Engineer: The target is a DUF1203 domain-containing protein from Pseudomonadota: MPNSFQVVGIDYEPFQHLFSLTDEQLQERAVKRCYATESPGYPCRVSLEDASLGEELILLPFQHQPADSPYRATGPIFVRRGSQQSRSPVGELPSYVTSRLMSVRAYDAAHMMVAASVCEGKVTAAEIEGYFARDDVAYIHLHNAKQGCFSALVVRA

The starting minibinder is: RISYELFLAAYNYMKQGLKFLAFLKKKDPKAYKEFKEELKEEVKFFAAFLNGEKTEEELIKFFVQ

The two are predicted to dock like this:
Amino acid sequence: MPNSFQVVGIDYEPFQHLFSLTDEQLQERAVKRCYATESPGYPCRVSLEDASLGEELILLPFQHQPADSPYRATGPIFVRRGSQQSRSPVGELPSYVTSRLMSVRAYDAAHMMVAASVCEGKVTAAEIEGYFARDDVAYIHLHNAKQGCFSALVVRA
Amino acid sequence: RISYELFLAAYNYMKQGLKFLAFLKKKDPKAYKEFKEELKEEVKFFAAFLNGEKTEEELIKFFVQ
């Protein structure tokens, strides 16, 4: 329980209005409406769950690391229509994480990467706890190790 | 059709992967070797897309999992 953490999805509110736009209006904003043709295969970064078959999503560039640092980055994400922001219980991992190989990226308060590892999803909690034992770690980002895509934010709890 | 911004965003995952790979070389040589092979596959996928061998949808689905 020292160095406990929560895995959190991104906030839904900034995306809510996009679902009421036409496809033409979405394209003007670099957003694409999609419908899941398989499940799994369309992971939502808000809920940290894959969409169900036929479910509506948007695909858009998202600045998952906005800091003014060498690690500033944008990458494509899916957001399910009407999804609720995931807040995993303290010290628990969502099944999205436990089922994948994780790229664990630890950042300091100046937004510099100070630790990094690749680990099996089932041991990611121990890795996170180990990094949060360091005074210089401010927060952690999880990426899917195989494709590099942003998955979730991890905060101290 | 996928916007230019979405293509740049997909490319940026690969670009960030190079920064992560450089960090791993110092910290975890085993993971470095495994991640390097995945990054090579990403480069090949982008090349196939540029050569018309992969669709825009295939590119995005490859990078967003």

Analyst: Every structure here, and every gain, loss or tie, is a computational estimate rather than a measurement.

Engineer: What happens with isoleucine in place of the binder's Leu24, phenylalanine in place of Lys27 and glutamine in place of Glu38?

Analyst: That is expected to reduce affinity sharply. Leu24 originally touches target Ser117, and Glu38 target Lys146. The mutant cannot be placed reliably, so its contacts offer no explanation.

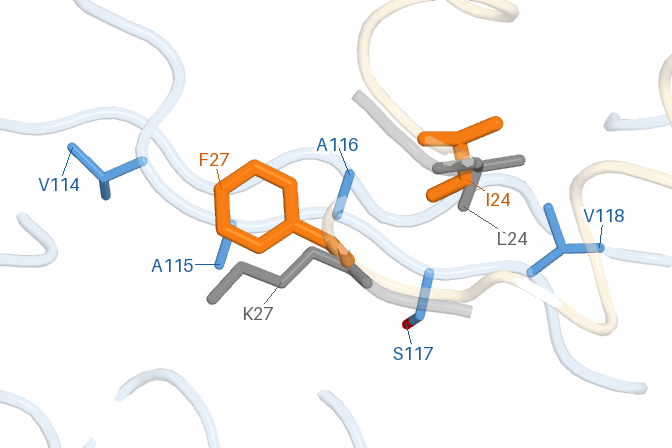
Isoleucine 24 and phenylalanine 27 near target Val114 to Val118, with old side chains gray, new ones orange and target residues blue. Only one of the repeated predictions is pictured each time, with dashes for its possible hydrogen bonds; only those that persist from model to model count as bonds in the text.

Engineer: And glycine in place of Glu5, tyrosine in place of Ala31 and aspartate in place of Glu42?

Analyst: Expected affinity falls steeply, again without a dependable pose. Glycine may loosen the first helix, or tyrosine may crowd target Val118, which Ala31 only grazes.

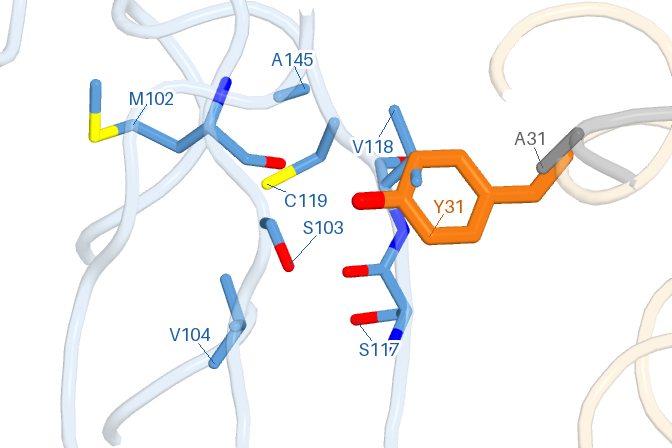
Tyrosine in place of Ala31, overlaid on the earlier pose near target Ser117 and Val118.

Engineer: What about glycine in place of Ala10 and tyrosine in place of Phe23?

Analyst: These are expected to reduce affinity greatly. Ring 23 keeps target Ala115 and Ala116 but loses Met113 and Val114. Its hydroxyl may suit that nonpolar patch poorly, and glycine may destabilize the helix.

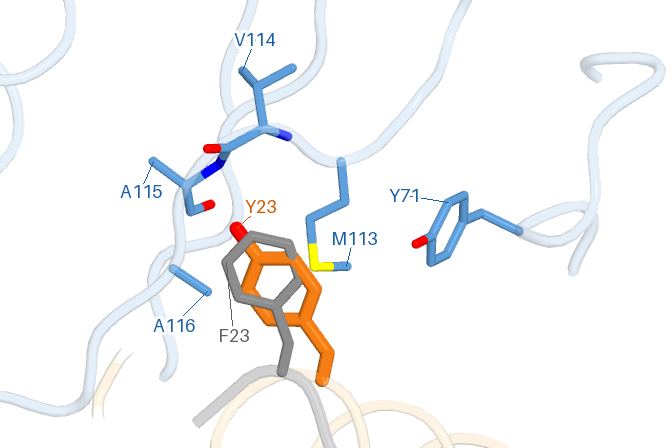
Tyrosine in place of Phe23, beside target Met113 to Ala116.

Engineer: Glycine in place of Arg1, aspartate in place of Asn12 and tyrosine in place of Phe35?

Analyst: This mutant is expected to enhance affinity and becomes the incumbent, the design that further changes build on. Asp12 gains a hydrogen bond to the backbone of target Thr74, while Tyr35 keeps target Ala145 and adds Val118. Either could help.

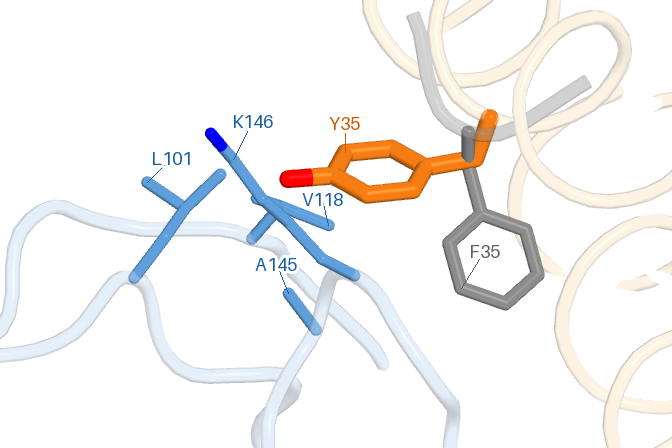
Tyrosine in place of Phe35, near target Val118 and Ala145.

Engineer: How about glutamine in place of both Tyr13 and Glu42?

Analyst: The pair is expected to enhance affinity and is carried forward. Position 13 trades hydrogen bonds to the target backbone at Pro76 and Phe150 for one at Gln147, and Gln42 adds one at Lys146. Amides, which both donate and accept hydrogen bonds, may suit this target loop.

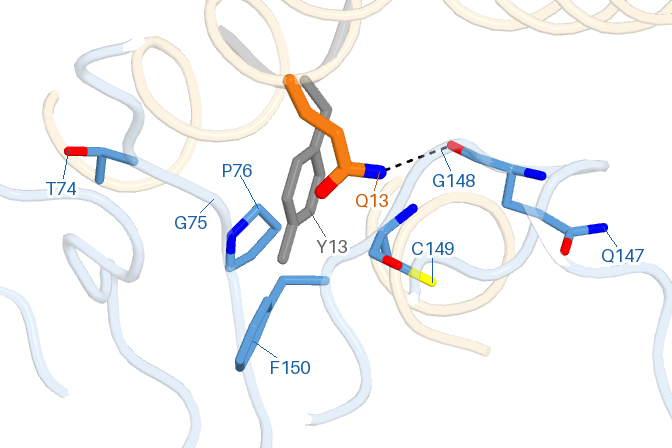
Glutamine in place of Tyr13, near target Pro76 and Gln147 to Phe150.

Engineer: Tyrosine in place of Leu6 and aspartate in place of Glu38?

Analyst: They are expected to reduce affinity. Tyr6 adds backbone bonds to target Lys32 and Leu59, and Asp38 keeps the salt bridge to target Lys146. However, binder Ser3 and Ala9 lose contacts, suggesting that the larger ring displaces its neighbors.

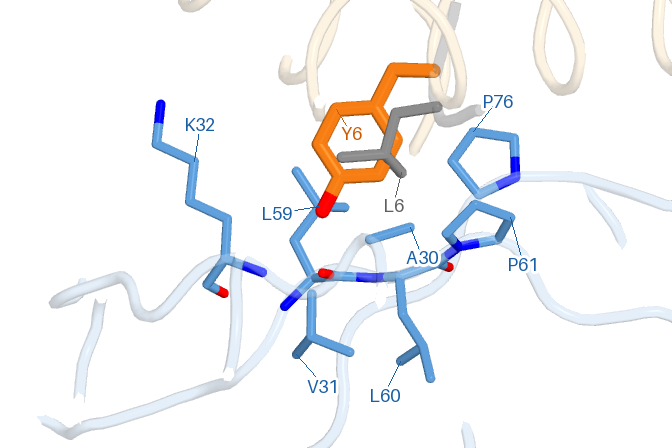
Tyrosine in place of Leu6, near target Lys32 and Leu59 to Pro61.

Engineer: Isoleucine in place of Leu6, serine in place of Gln16 and leucine in place of Phe20?

Analyst: Predicted affinity is about unchanged, so the incumbent stays. Ser16 finds a hydrogen bond to target Arg105, while Leu20 loses target Ser103, Ala116 and Val118. Gain and loss may cancel.

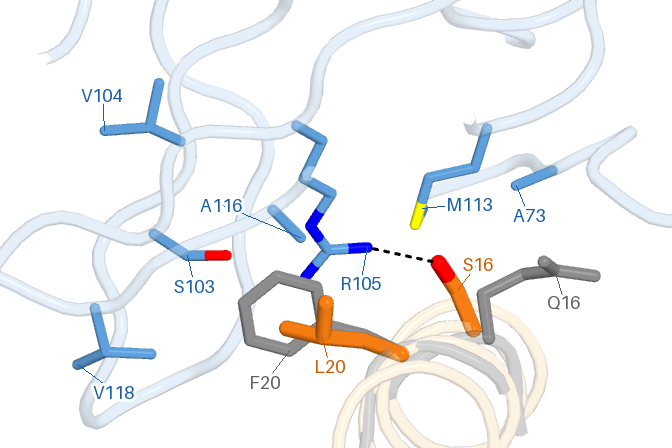
Leucine 20 and serine 16 around target Arg105, Met113 and Val118.

Engineer: Suppose isoleucine in place of Leu6 comes with arginine in place of Phe23 and histidine in place of Phe63?

Analyst: That combination is expected to reduce affinity. Phe23 covers target Met113 through Ala116, whereas arginine holds only Met113, so lost nonpolar packing is a plausible cause. Position 63 remains peripheral.

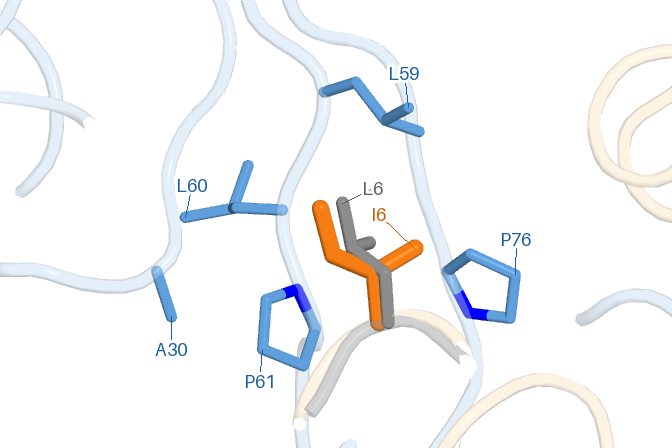
Isoleucine in place of Leu6, beside target Leu59 to Pro61.

Engineer: Threonine in place of Ala9 and phenylalanine in place of Leu24?

Analyst: A large reduction in affinity is expected. Phe24 still touches only target Ala116. Thr9 adds target Pro76, but binder Asp12 loses its bond to target Thr74, perhaps because a branched residue at 9 shifts the helix.

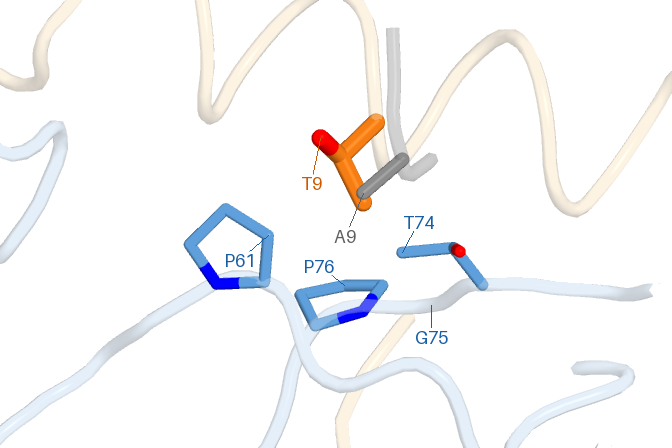
Threonine in place of Ala9, against target Pro61 and Thr74 to Pro76.

Engineer: What of serine in place of Glu5, arginine in place of Leu24 and phenylalanine in place of Glu34?

Analyst: They are expected to reduce affinity considerably. Phe34 adds target Leu101, Ala145 and Lys146, but the binder's N-terminal end loosens from target Ala30, Thr74 and Pro76, which may outweigh that gain.

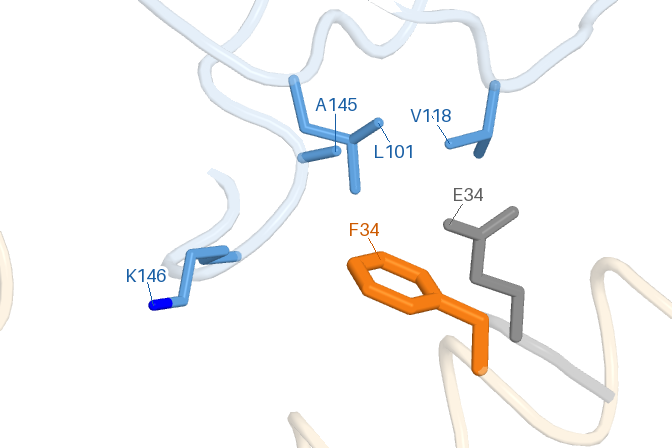
Phenylalanine in place of Glu34, among target Leu101, Val118, Ala145 and Lys146.

Engineer: Proline in place of Ser3, glutamine in place of Glu34 and glutamate in place of Tyr35?

Analyst: Expected affinity holds roughly level, and the incumbent remains. Pro3 adds target Gln27 and Val31, possibly offsetting the packing that positions 34 and 35 lose at target Val118.

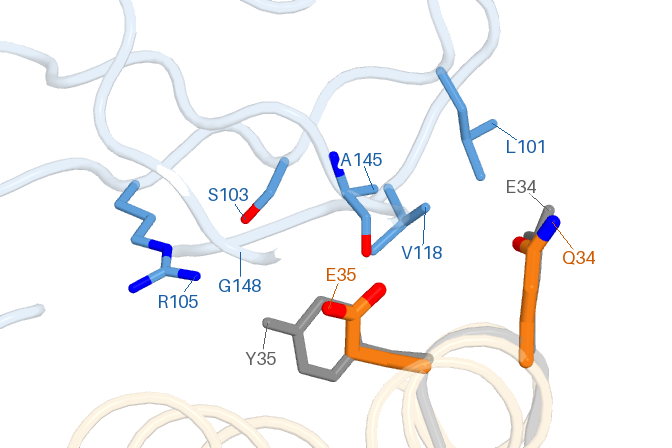
Glutamate 35 and glutamine 34 near target Arg105, Val118 and Ala145.

Engineer: Tyrosine in place of Gln13, tryptophan in place of Lys19 and threonine in place of Phe20?

Analyst: This is expected to reduce affinity severely. Tyr13 regains its earlier backbone bonds, but Trp19 takes over target Ala116 and Val118 from position 20, while Thr20 moves to target Ala145. The helix seems to sit differently.

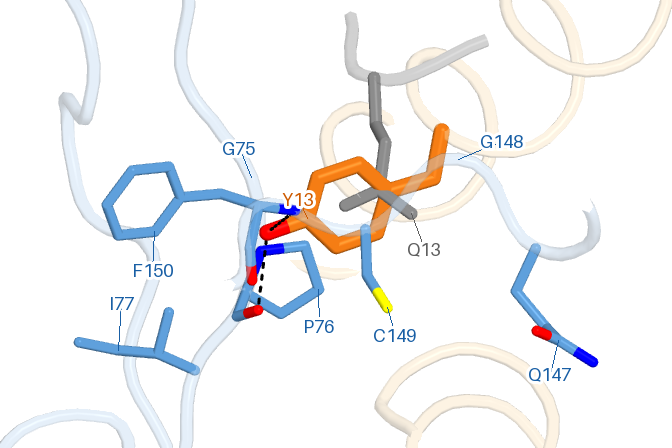
Tyrosine in place of Gln13, near target Pro76 and Phe150.

Engineer: Lysine in place of Ala9, tyrosine in place of Lys61 and aspartate in place of Val64?

Analyst: Predicted affinity drops a long way. Asp64 gains a salt bridge to target Arg45, but Tyr61 forfeits the one to target Glu38, and Lys9 loses target Pro61 and Gly75. Charges probably fit poorly where alanine and valine pack.

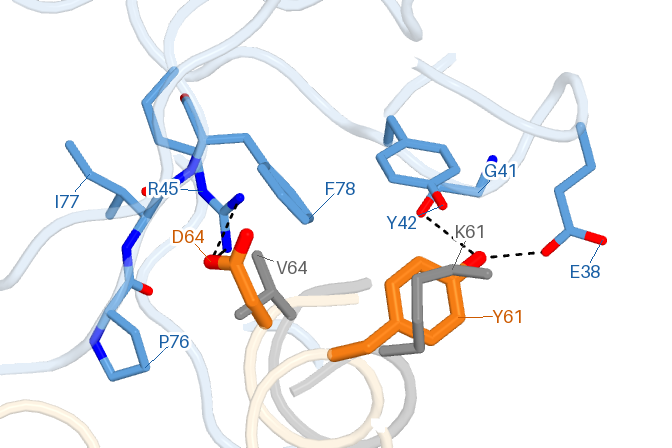
Aspartate 64 and tyrosine 61 near target Glu38, Arg45 and Phe78.

Engineer: Lysine in place of Glu5, threonine in place of Ala10 and tryptophan in place of Phe20?

Analyst: Affinity is expected to stay similar, so these are not kept. Trp20 retains target Ser103, Arg105 and Val118 and hydrogen-bonds to Ser103 and the Ser117 backbone, suggesting room for another aromatic. Contacts at binder positions 5 and 10 are unaltered.

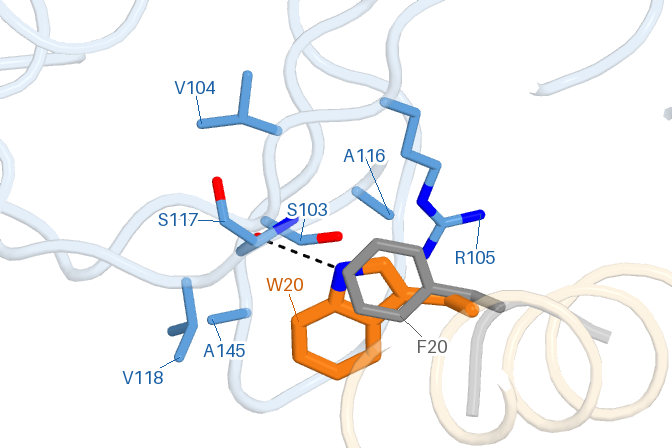
Tryptophan in place of Phe20, near target Ser103, Arg105 and Ser117.

Engineer: Serine in place of Ala9, arginine in place of Gln16 and lysine in place of Ala31?

Analyst: Together they are expected to reduce affinity. Positions 9 and 16 keep most partners, and Lys31 swaps packing on target Val118 for a backbone bond. The cost may lie elsewhere, as binder Tyr35 and Glu38 lose polar links to target Arg105 and Lys146.

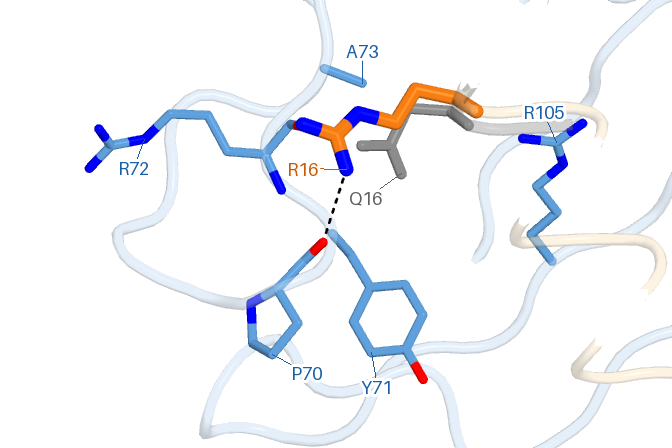
Arginine in place of Gln16, beside target Pro70 to Ala73.

Engineer: Phenylalanine in place of Glu34, tyrosine in place of Gln42 and tryptophan in place of Val64?

Analyst: Much lower affinity is predicted. Tyr42 loses the backbone bond to target Lys146, and Trp64 keeps target Phe78 but leaves Pro76 and Ile77. It may be too large for valine's niche.

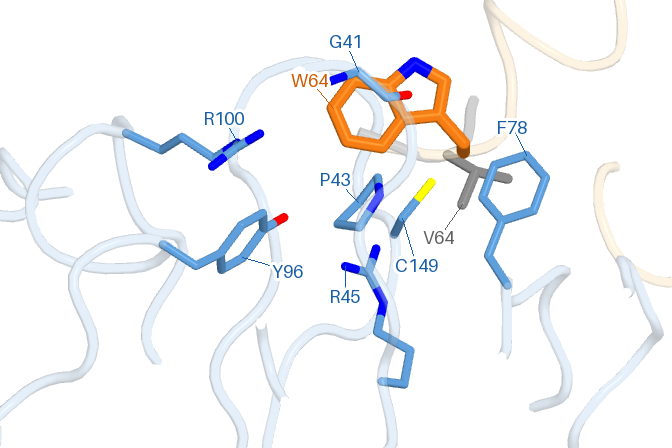
Tryptophan in place of Val64, near target Arg45 and Phe78.

Engineer: Leucine in place of Phe20 with glutamine in place of Phe62?

Analyst: That pairing is expected to reduce affinity. Of the broad target patch under Phe20, leucine keeps only Ala116, and Gln62 scarcely reaches target Gln147. Losing either ring could matter.

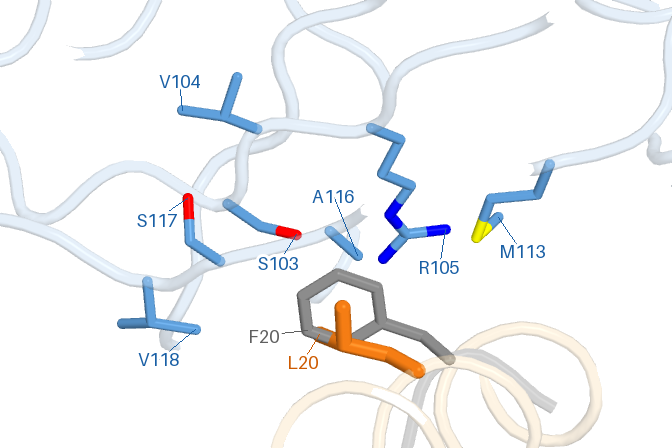
Leucine in place of Phe20, near target Arg105, Ala116 and Val118.

Engineer: Tryptophan in place of both Leu24 and Ala31, and leucine in place of Gln42?

Analyst: These are expected to reduce affinity drastically. Both tryptophans find contacts between target Met113 and Val118, but their bulk may disturb binder Phe20, which loses target Ser103. Leucine's side chain also cannot hydrogen-bond to target Lys146.

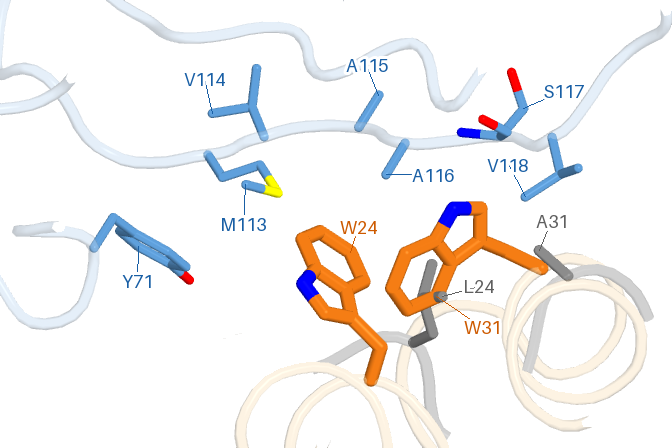
Tryptophans 24 and 31 along target Met113 to Val118, with the old binder overlaid on the new pose.

Engineer: Isoleucine in place of Leu6, with serine in place of both Gln16 and Ala31?

Analyst: This mutant is expected to enhance affinity and becomes the incumbent. Ile6 keeps target Leu59 and Leu60, and Ser16 trades bonds to the target backbone at Pro70 and Arg72 for one to Arg105. Ser31 adds target Ser117 and a backbone bond to Val118 without sacrificing packing. The same changes at 6 and 16 only tie alongside Leu20, so keeping Phe20, adding Ser31 or both probably make the difference.

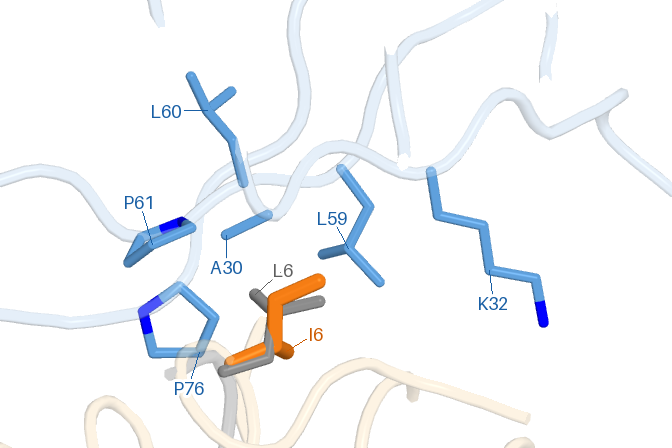
Isoleucine in place of Leu6, beside target Leu59 and Leu60.

Engineer: Which design comes out best overall?

Analyst: That one, with predicted affinity far above the start. It carries Gly1, Ile6, Asp12, Gln13, Ser16, Ser31, Tyr35 and Gln42: GISYEIFLAAYDQMKSGLKFLAFLKKKDPKSYKEYKEELKEQVKFFAAFLNGEKTEEELIKFFVQ

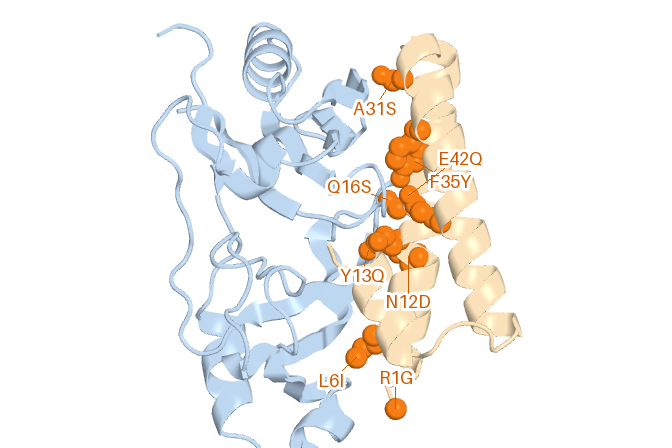
The whole complex, with the target pale blue, the binder pale orange and side chains that differ from the start as orange spheres.

Engineer: So what does this target want from a binder?

Analyst: The changes come in groups, so lessons about single positions are inferences. The predictions favor closely fitting nonpolar groups: isoleucine or leucine at 6 against target Leu59 and Leu60, alanine at 9 against target Thr74 to Pro76, and valine at 64 against target Pro76 to Phe78. Along target Met113 to Val118, they favor an aromatic at 20, phenylalanine at 23 and leucine at 24.

Around these, they favor polar side chains that reach the target's backbone: binder Asp12 to Thr74, Gln13 to Gln147, Ser31 to Val118 and Gln42 to Lys146. Binder Ser16 bonds to target Arg105, while binder Glu38 and Lys61 form salt bridges with target Lys146 and Glu38, respectively.

They disfavor mutants with extra bulk at binder positions 9, 24, 31 or 64, more polar residues at 23, or leucine or tyrosine at 42. A new contact can accompany lower predicted affinity, so check what the rest of the interface gives up to make it.